The target is a PepSY domain-containing protein from Bacillaceae.

Target sequence: MSKKEEDKIVQRSTQLAKAYFKEKLGYEIIVNKHEFTSRTNGTEIFIYGYEKGDKENKVSATIDYSGDEYKVQMVGIDKKVK

Starting antibody Fv, with heavy (H:) and light (L:) chains each numbered sequentially: VH: QVQLVQSGAEVKKPGASVKVSCKASGYTFTEKYIHWVRQAPGQGLEYMGWIDPEDGETNYAQKFQGRVTMTRDTSISTVYMEVRRLRSDDTAVYYCATISSRTNVWGQGTLVTVSS VL: DIVMTQSPSSLSASVGDRVTITCRASQNIINRLHWYQHEPGKAPKLLIYAASNLDGGVTSRFSGSGSGTDFTLTISTLQPEDFATYYCLQNRFYPWTFGGGTKVDIK

Predicted structure:
């Protein structure tokens, strides 16, 4: 997969993850890392970050980019909000 | 053990500035935001804003925008909160705090008295 | 800014009473509502986080409920050490905002 192709997937997936956390879970996130799956023909990207204003609330999202419409497969919240 | 220790009480005249320090210990200083809250005599708690010690980014409640400045010195694990153009209604106890999903620790408070 | 309307502003109660305090948010804050106890001369103390979770070391006489815009703090059996001022805090939207407080007095 080309670098340009990867960058587009990262940008779109980051925006989808941010929208998901804001709209469904109620807070803004800062994205600071991504990982493509290492599996051959894998179509998942992992998005990592934290809640804006609370670096201890680490978050993740798994996004399937295989179709025309990207899908959030799962999210992780590492710590409870106080 | 997370701890925040604030500078001592201050008496100021209207129009002056005050700078309150908040020294952090017991954790990696850049890992937690520092929030500021004040309480005027006979009044409730009032949120002022936060600073991220890692990069110095700040967010101020609108009431304080333009009069309050928060800074940090990472070499001594200390944040500062300055209020300029003091008025009598700025008399309050000022608190710094680490408020996060895992931490809720407050400084002891700093009384700032503004009087003629 | 989100307005937090806290009721009542004060109350008088006896040891052993059940006390109920409410906060209403001007917008949906989901469960981003936290309760603090504040005694003069001390820093505020977190009691309940995320509407209903008891902070570590806090007596189970305190409980919280609600979601969205309407929230309640309950003290099941008031004790002498519970005479203080209580504040709700919302942390969904910046700036964070406190309720106006509820002073709980003896008698």

All structures and binding effects described here are computed, not measured.

## Step 1: H:R102Y and L:A50V

H:R102 in CDR-H3 rests against target E56, and L:A50 in CDR-L2 grazes target V81. From the prediction, it would seem that H:R102Y with L:A50V leaves affinity lower. The variant cannot be placed reliably on the target, so contacts offer no explanation, and neither mutation can be blamed alone. The starting design remains the current lead.

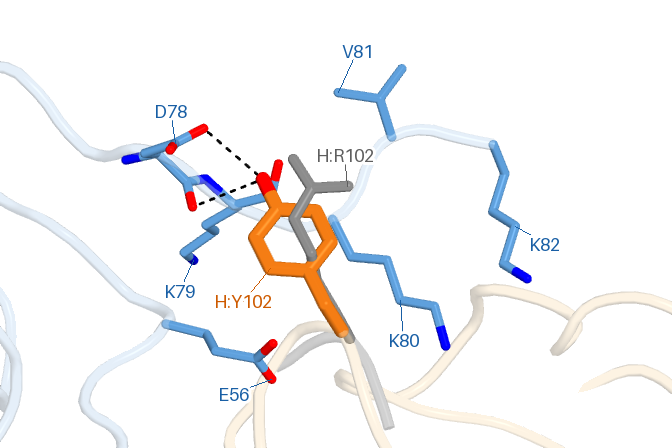
H:R102Y near target E56 and D78 to K82, with the old side chain gray, the new one orange and target residues blue. The close-ups each come from a single predicted structure, whose polar contacts are dashed; some don't hold up in repeat predictions, and the text doesn't count them.

## Step 2: H:Y33L and L:Y94E

H:Y33 in CDR-H1 lies against target loop residues G53 and K55, while L:Y94 in CDR-L3 brushes target K52 and G53. In the model, H:Y33L with L:Y94E appears to compromise binding, and both are dropped. No dependable structure emerges. Removing aromatic rings may cost packing against this loop, but the two effects cannot be separated.

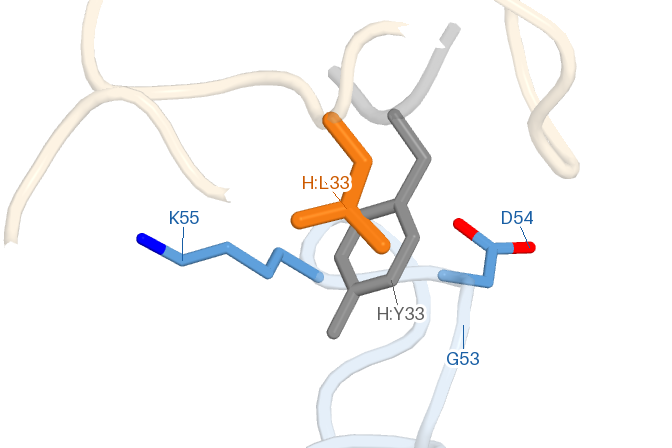
H:Y33L beside target G53, D54 and K55.

## Step 3: H:R102W

H:R102W replaces the arginine lying against target E56 with a large, uncharged aromatic. The predicted binding outlook is likely neutral, and the current lead stays. The binding geometry is uncertain, so the tryptophan's contacts are unknown, but positive charge seems dispensable here in the starting design.

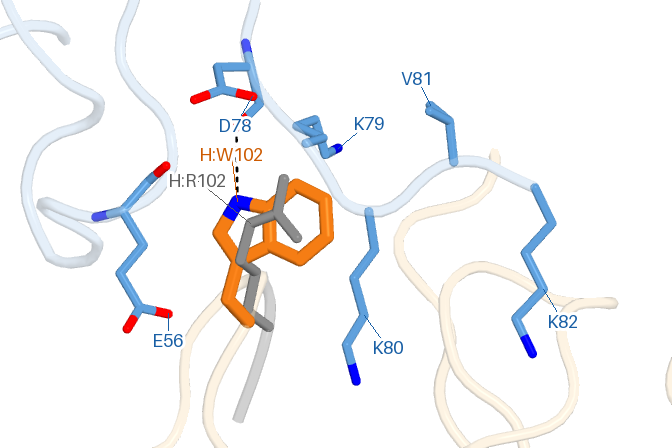
H:R102W with target E56 and D78 to K82.

## Step 4: H:K32L and L:Y49L

H:K32 in CDR-H1 packs against target E56 and forms a salt bridge with it, while framework residue L:Y49 leans on target K82. The pair H:K32L and L:Y49L is worth a look because it hardly moves predicted binding. Neither is kept.

H:L32 still meets target E56, L:L49 only skims target K80, and the backbone of H:T103 gains a hydrogen bond to target E56. That bond may help offset the lost salt bridge.

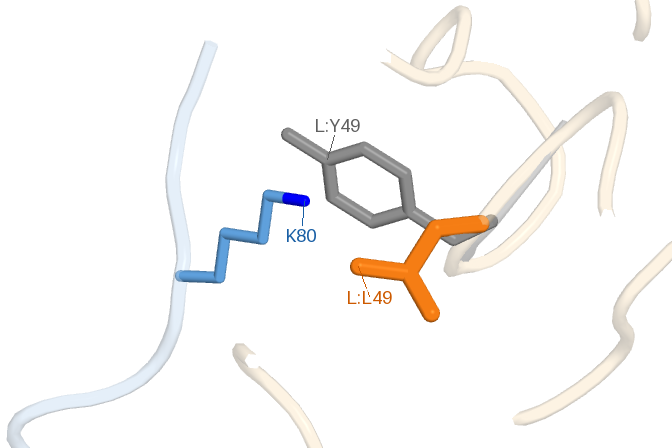
L:Y49L near target K80, with the old binder superimposed on the new pose.

## Step 5: H:E57T

H:E57 in CDR-H2 makes only glancing contact with target K52. The H:E57T mutation seems to hurt predicted binding and is discarded. There is no trustworthy complex to inspect, but a carboxylate can attract a lysine without close packing, and neutral threonine would forfeit that attraction.

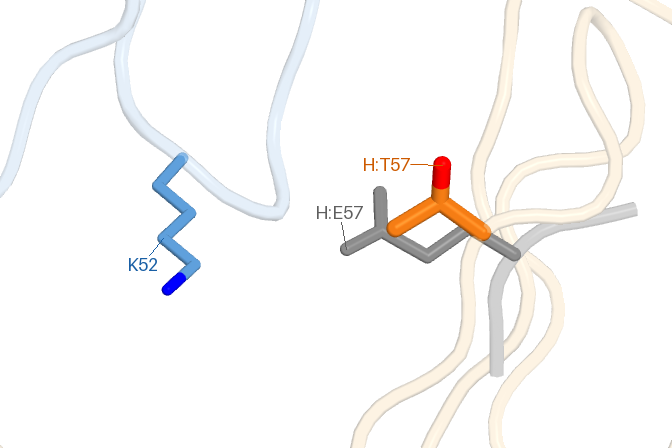
H:E57T beside target K52.

## Step 6: H:R102K

H:R102K keeps the positive charge that lies against target E56, exchanging a guanidinium group for an amine. It would seem to leave predicted affinity where it was, and is not adopted. The lysine contacts target E56 and K80. A long, flexible cation probably does much the same job as the arginine.

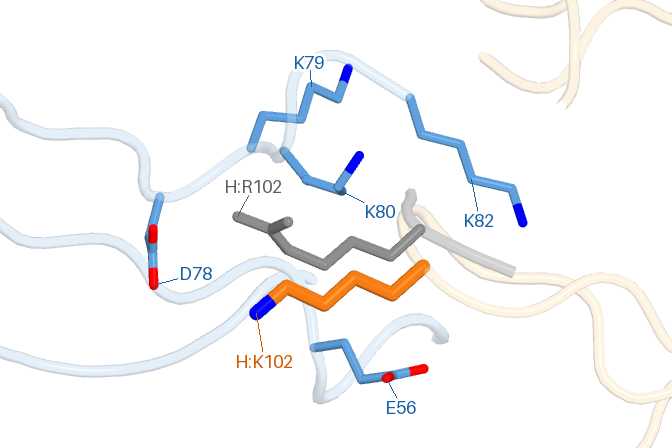
H:R102K among target E56, D78, K79, K80 and K82.

## Step 7: L:Y49I

L:Y49I puts a branched aliphatic side chain in place of the ring touching target K82. By the calculation, it appears neutral for binding, so the starting design is still the current lead. Isoleucine keeps that contact, and L:Y94 gains a hydrogen bond to the backbone of target K52. Together with step 4, this suggests that the L:Y49 ring is not essential.

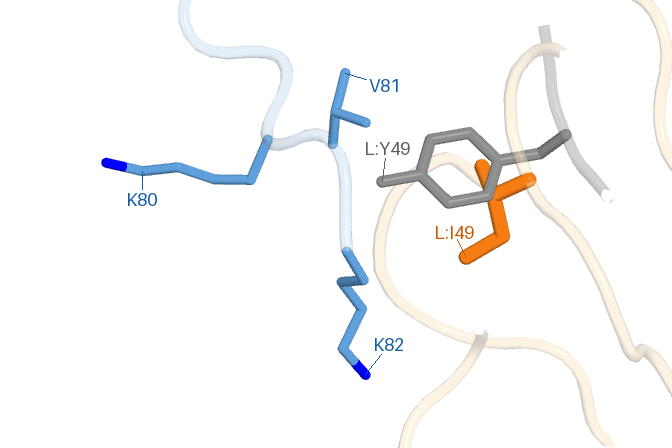
L:Y49I next to target K80, V81 and K82.

## Step 8: L:W96R

L:W96 in CDR-L3 has no persistent contact with the target. For L:W96R, the predicted binding outlook is strongly positive, and the variant becomes the current lead.

The arginine hydrogen-bonds to the backbone of target G53, and so now does H:H35. H:Y33 gains packing against target D54 and L:R32 bonds to the backbone of target G26, while L:Y49 loses target K82. Glycine leaves its backbone accessible, which suits a long hydrogen-bond donor. Anchoring it plausibly settles the target loop against both antibody chains.

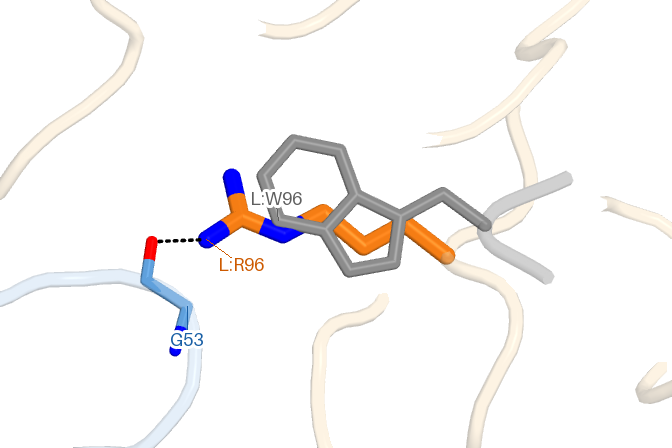
L:W96R beside target G53.

## Step 9: H:F29I

H:F29 in CDR-H1 makes no sustained target contact. H:F29I deserves a look because it improves predicted binding, and it joins L:W96R in the current lead.

Isoleucine does not engage the target either, but H:Y33 now packs against target Y50, and H:H35 against target G53. The effect is probably indirect: a smaller hydrophobic residue may adjust how CDR-H1 presents its other side chains.

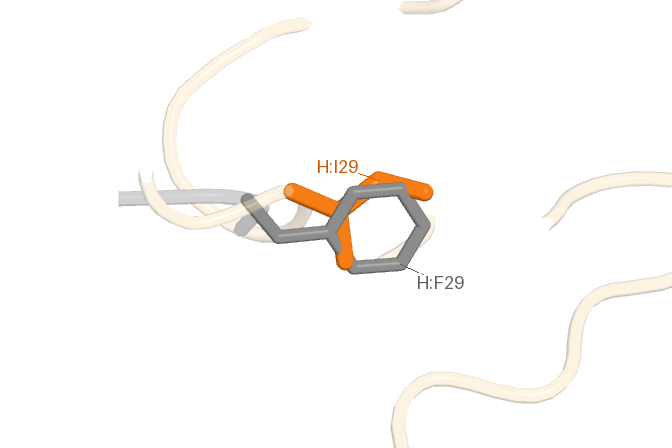
H:F29I, with no target residue near enough to be drawn.

## Step 10: H:D52E

H:D52 in CDR-H2 forms a salt bridge with target K55. It would seem that H:D52E leaves modelled affinity about unchanged, and the current lead keeps aspartate. Glutamate preserves the bridge and adds packing against the same lysine, suggesting that either length of acid can serve.

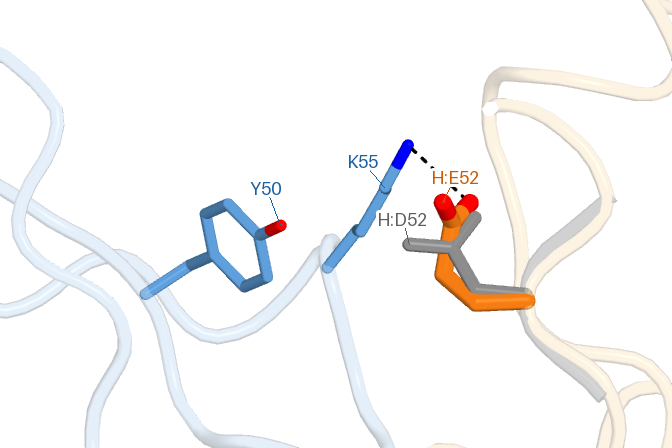
H:D52E with target Y50 and K55.

## Step 11: H:Y33S

In the current lead, H:Y33 spreads across target Y50 and K52 to K55, and hydrogen-bonds to the backbone of target G53. In the prediction, H:Y33S appears to compromise binding, so tyrosine stays.

Serine packs only against target G53 and bonds to the backbone of target K55. H:W50 and H:D52 gain some packing, but H:H35 loses its packing on target G53, and H:S101 loses a hydrogen bond to target D54. A small side chain probably cannot replace the ring's broad surface, which also fits step 2.

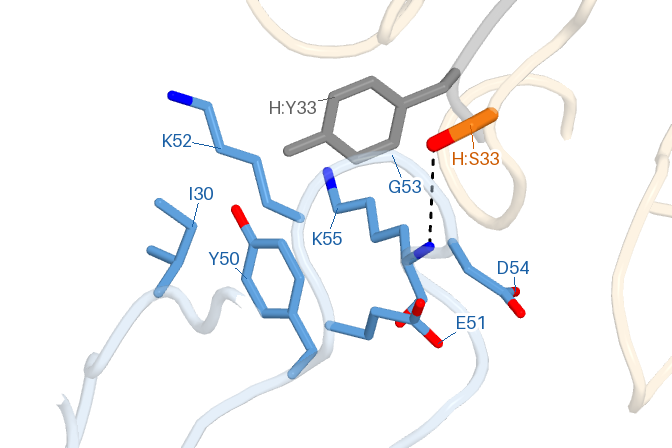
H:Y33S with target I30 and Y50 to K55.

## Step 12: H:K32R and H:R102T

H:K32 forms a salt bridge with target E56. H:R102 now bridges to target D78 and lies against target E56 and K80. Combining H:K32R with H:R102T seems to hurt computed binding, and the pair is dropped.

H:R32 only grazes target K55 and E56, while H:T102 hydrogen-bonds to target E56. Target D54 loses its packing with H:Y33 and a hydrogen bond with H:S101. The vanished salt bridges are a plausible cost, though neither mutation is isolated and both positions tolerate some substitutions in the starting design.

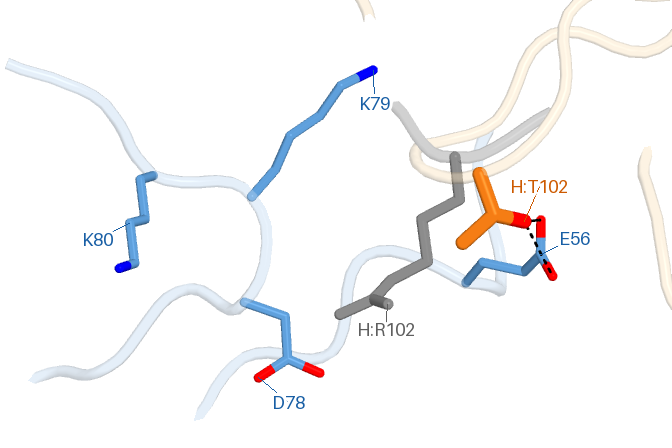
H:R102T near target E56, D78, K79 and K80.

## Step 13: L:R92T

L:R92 in CDR-L3 sits against target G26. The predicted binding outlook for L:R92T is strongly negative, and arginine is retained.

Threonine still touches target G26, but L:R32 loses its bond to that backbone. Packing also disappears between H:Y33 and target D54, and between H:H35 and target G53. The local contact does not explain so large a drop; the arginine may help orient the whole interface.

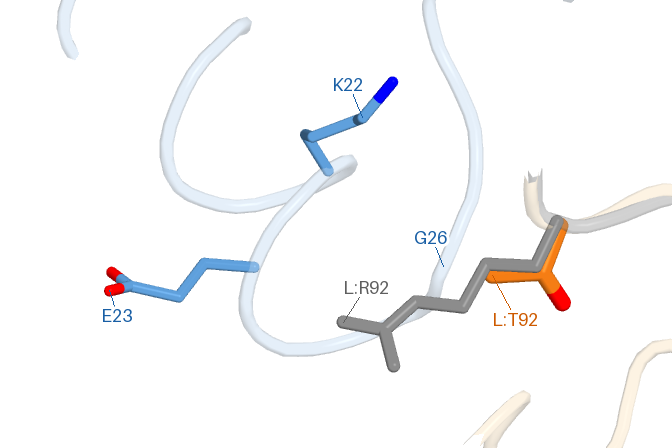
L:R92T with target K22, E23 and G26.

## Step 14: H:D52E and L:D55K

H:D52 pairs with target K55, and L:D55 in CDR-L2 with target K80, both through salt bridges. H:D52E with L:D55K merits attention because it improves predicted binding, and both enter the current lead.

H:E52 keeps its bridge and adds packing on target K55, while L:K55 has no stable target contact. Since H:D52E alone is neutral on the same lead in step 10, the gain probably needs L:D55K, alone or in combination. The contacts do not explain why giving up a salt bridge helps.

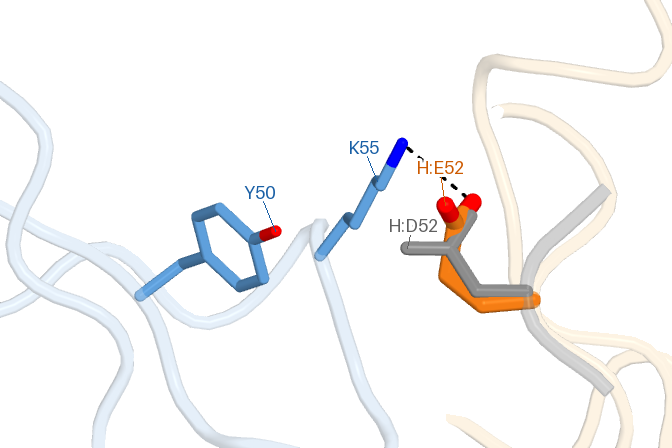
H:D52E beside target Y50 and K55.

## Step 15: L:R32M

L:R32 in CDR-L1 packs against target G26 and Y27, hydrogen-bonds to both, and forms a salt bridge with target E51. It would seem that L:R32M leaves predicted affinity far lower, so the current lead stands.

Methionine retains only packing against target Y27, and L:I30 loses contact with target L25. A long nonpolar chain apparently cannot substitute for arginine's charge and hydrogen-bond donors here.

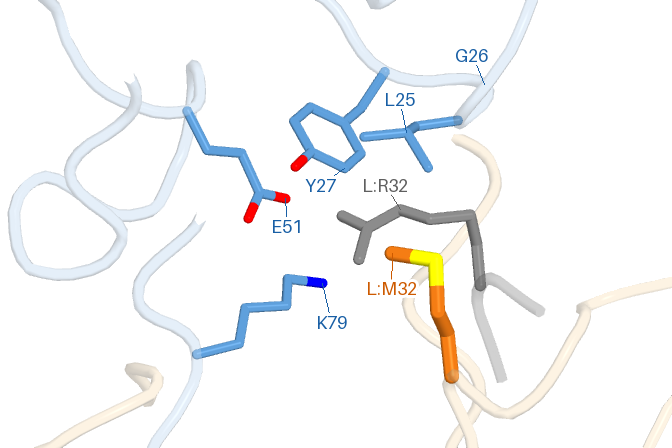
L:R32M among target L25, G26, Y27, E51 and K79.

## What this target wants from a binder

The best design carries H:F29I, H:D52E, L:D55K and L:W96R. It is predicted to bind far better than the start, with moderate confidence in its modelled interface.

Final sequence: VH: QVQLVQSGAEVKKPGASVKVSCKASGYTITEKYIHWVRQAPGQGLEYMGWIEPEDGETNYAQKFQGRVTMTRDTSISTVYMEVRRLRSDDTAVYYCATISSRTNVWGQGTLVTVSS VL: DIVMTQSPSSLSASVGDRVTITCRASQNIINRLHWYQHEPGKAPKLLIYAASNLKGGVTSRFSGSGSGTDFTLTISTLQPEDFATYYCLQNRFYPRTFGGGTKVDIK

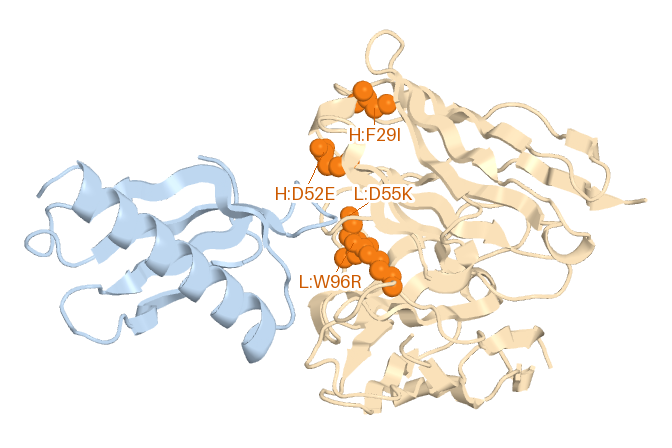
The final complex, with the target pale blue, the binder pale orange and side chains that differ from the start as orange spheres.

The predictions favor a binder that surrounds the target loop from K52 to E56. L:R96 and H:H35 hydrogen-bond to the backbone of target G53, and H:Y33 supplies a broad aromatic surface. Acids at H:E52 and H:E54 meet target K55, and H:E57 meets target K52. Positive H:K32 and the small polar residues H:S100, H:S101 and H:T103 engage target D54 and E56.

Around target G26, Y27 and E51, the models favor the arginines L:R32 and L:R92. Away from direct contact, they favor H:I29, and L:K55 alongside H:E52.

Above all, they argue against a nonpolar replacement for L:R32 or a short one for L:R92. Shrinking H:Y33, neutralizing H:E57 and combining H:K32R with H:R102T are also expected to weaken binding.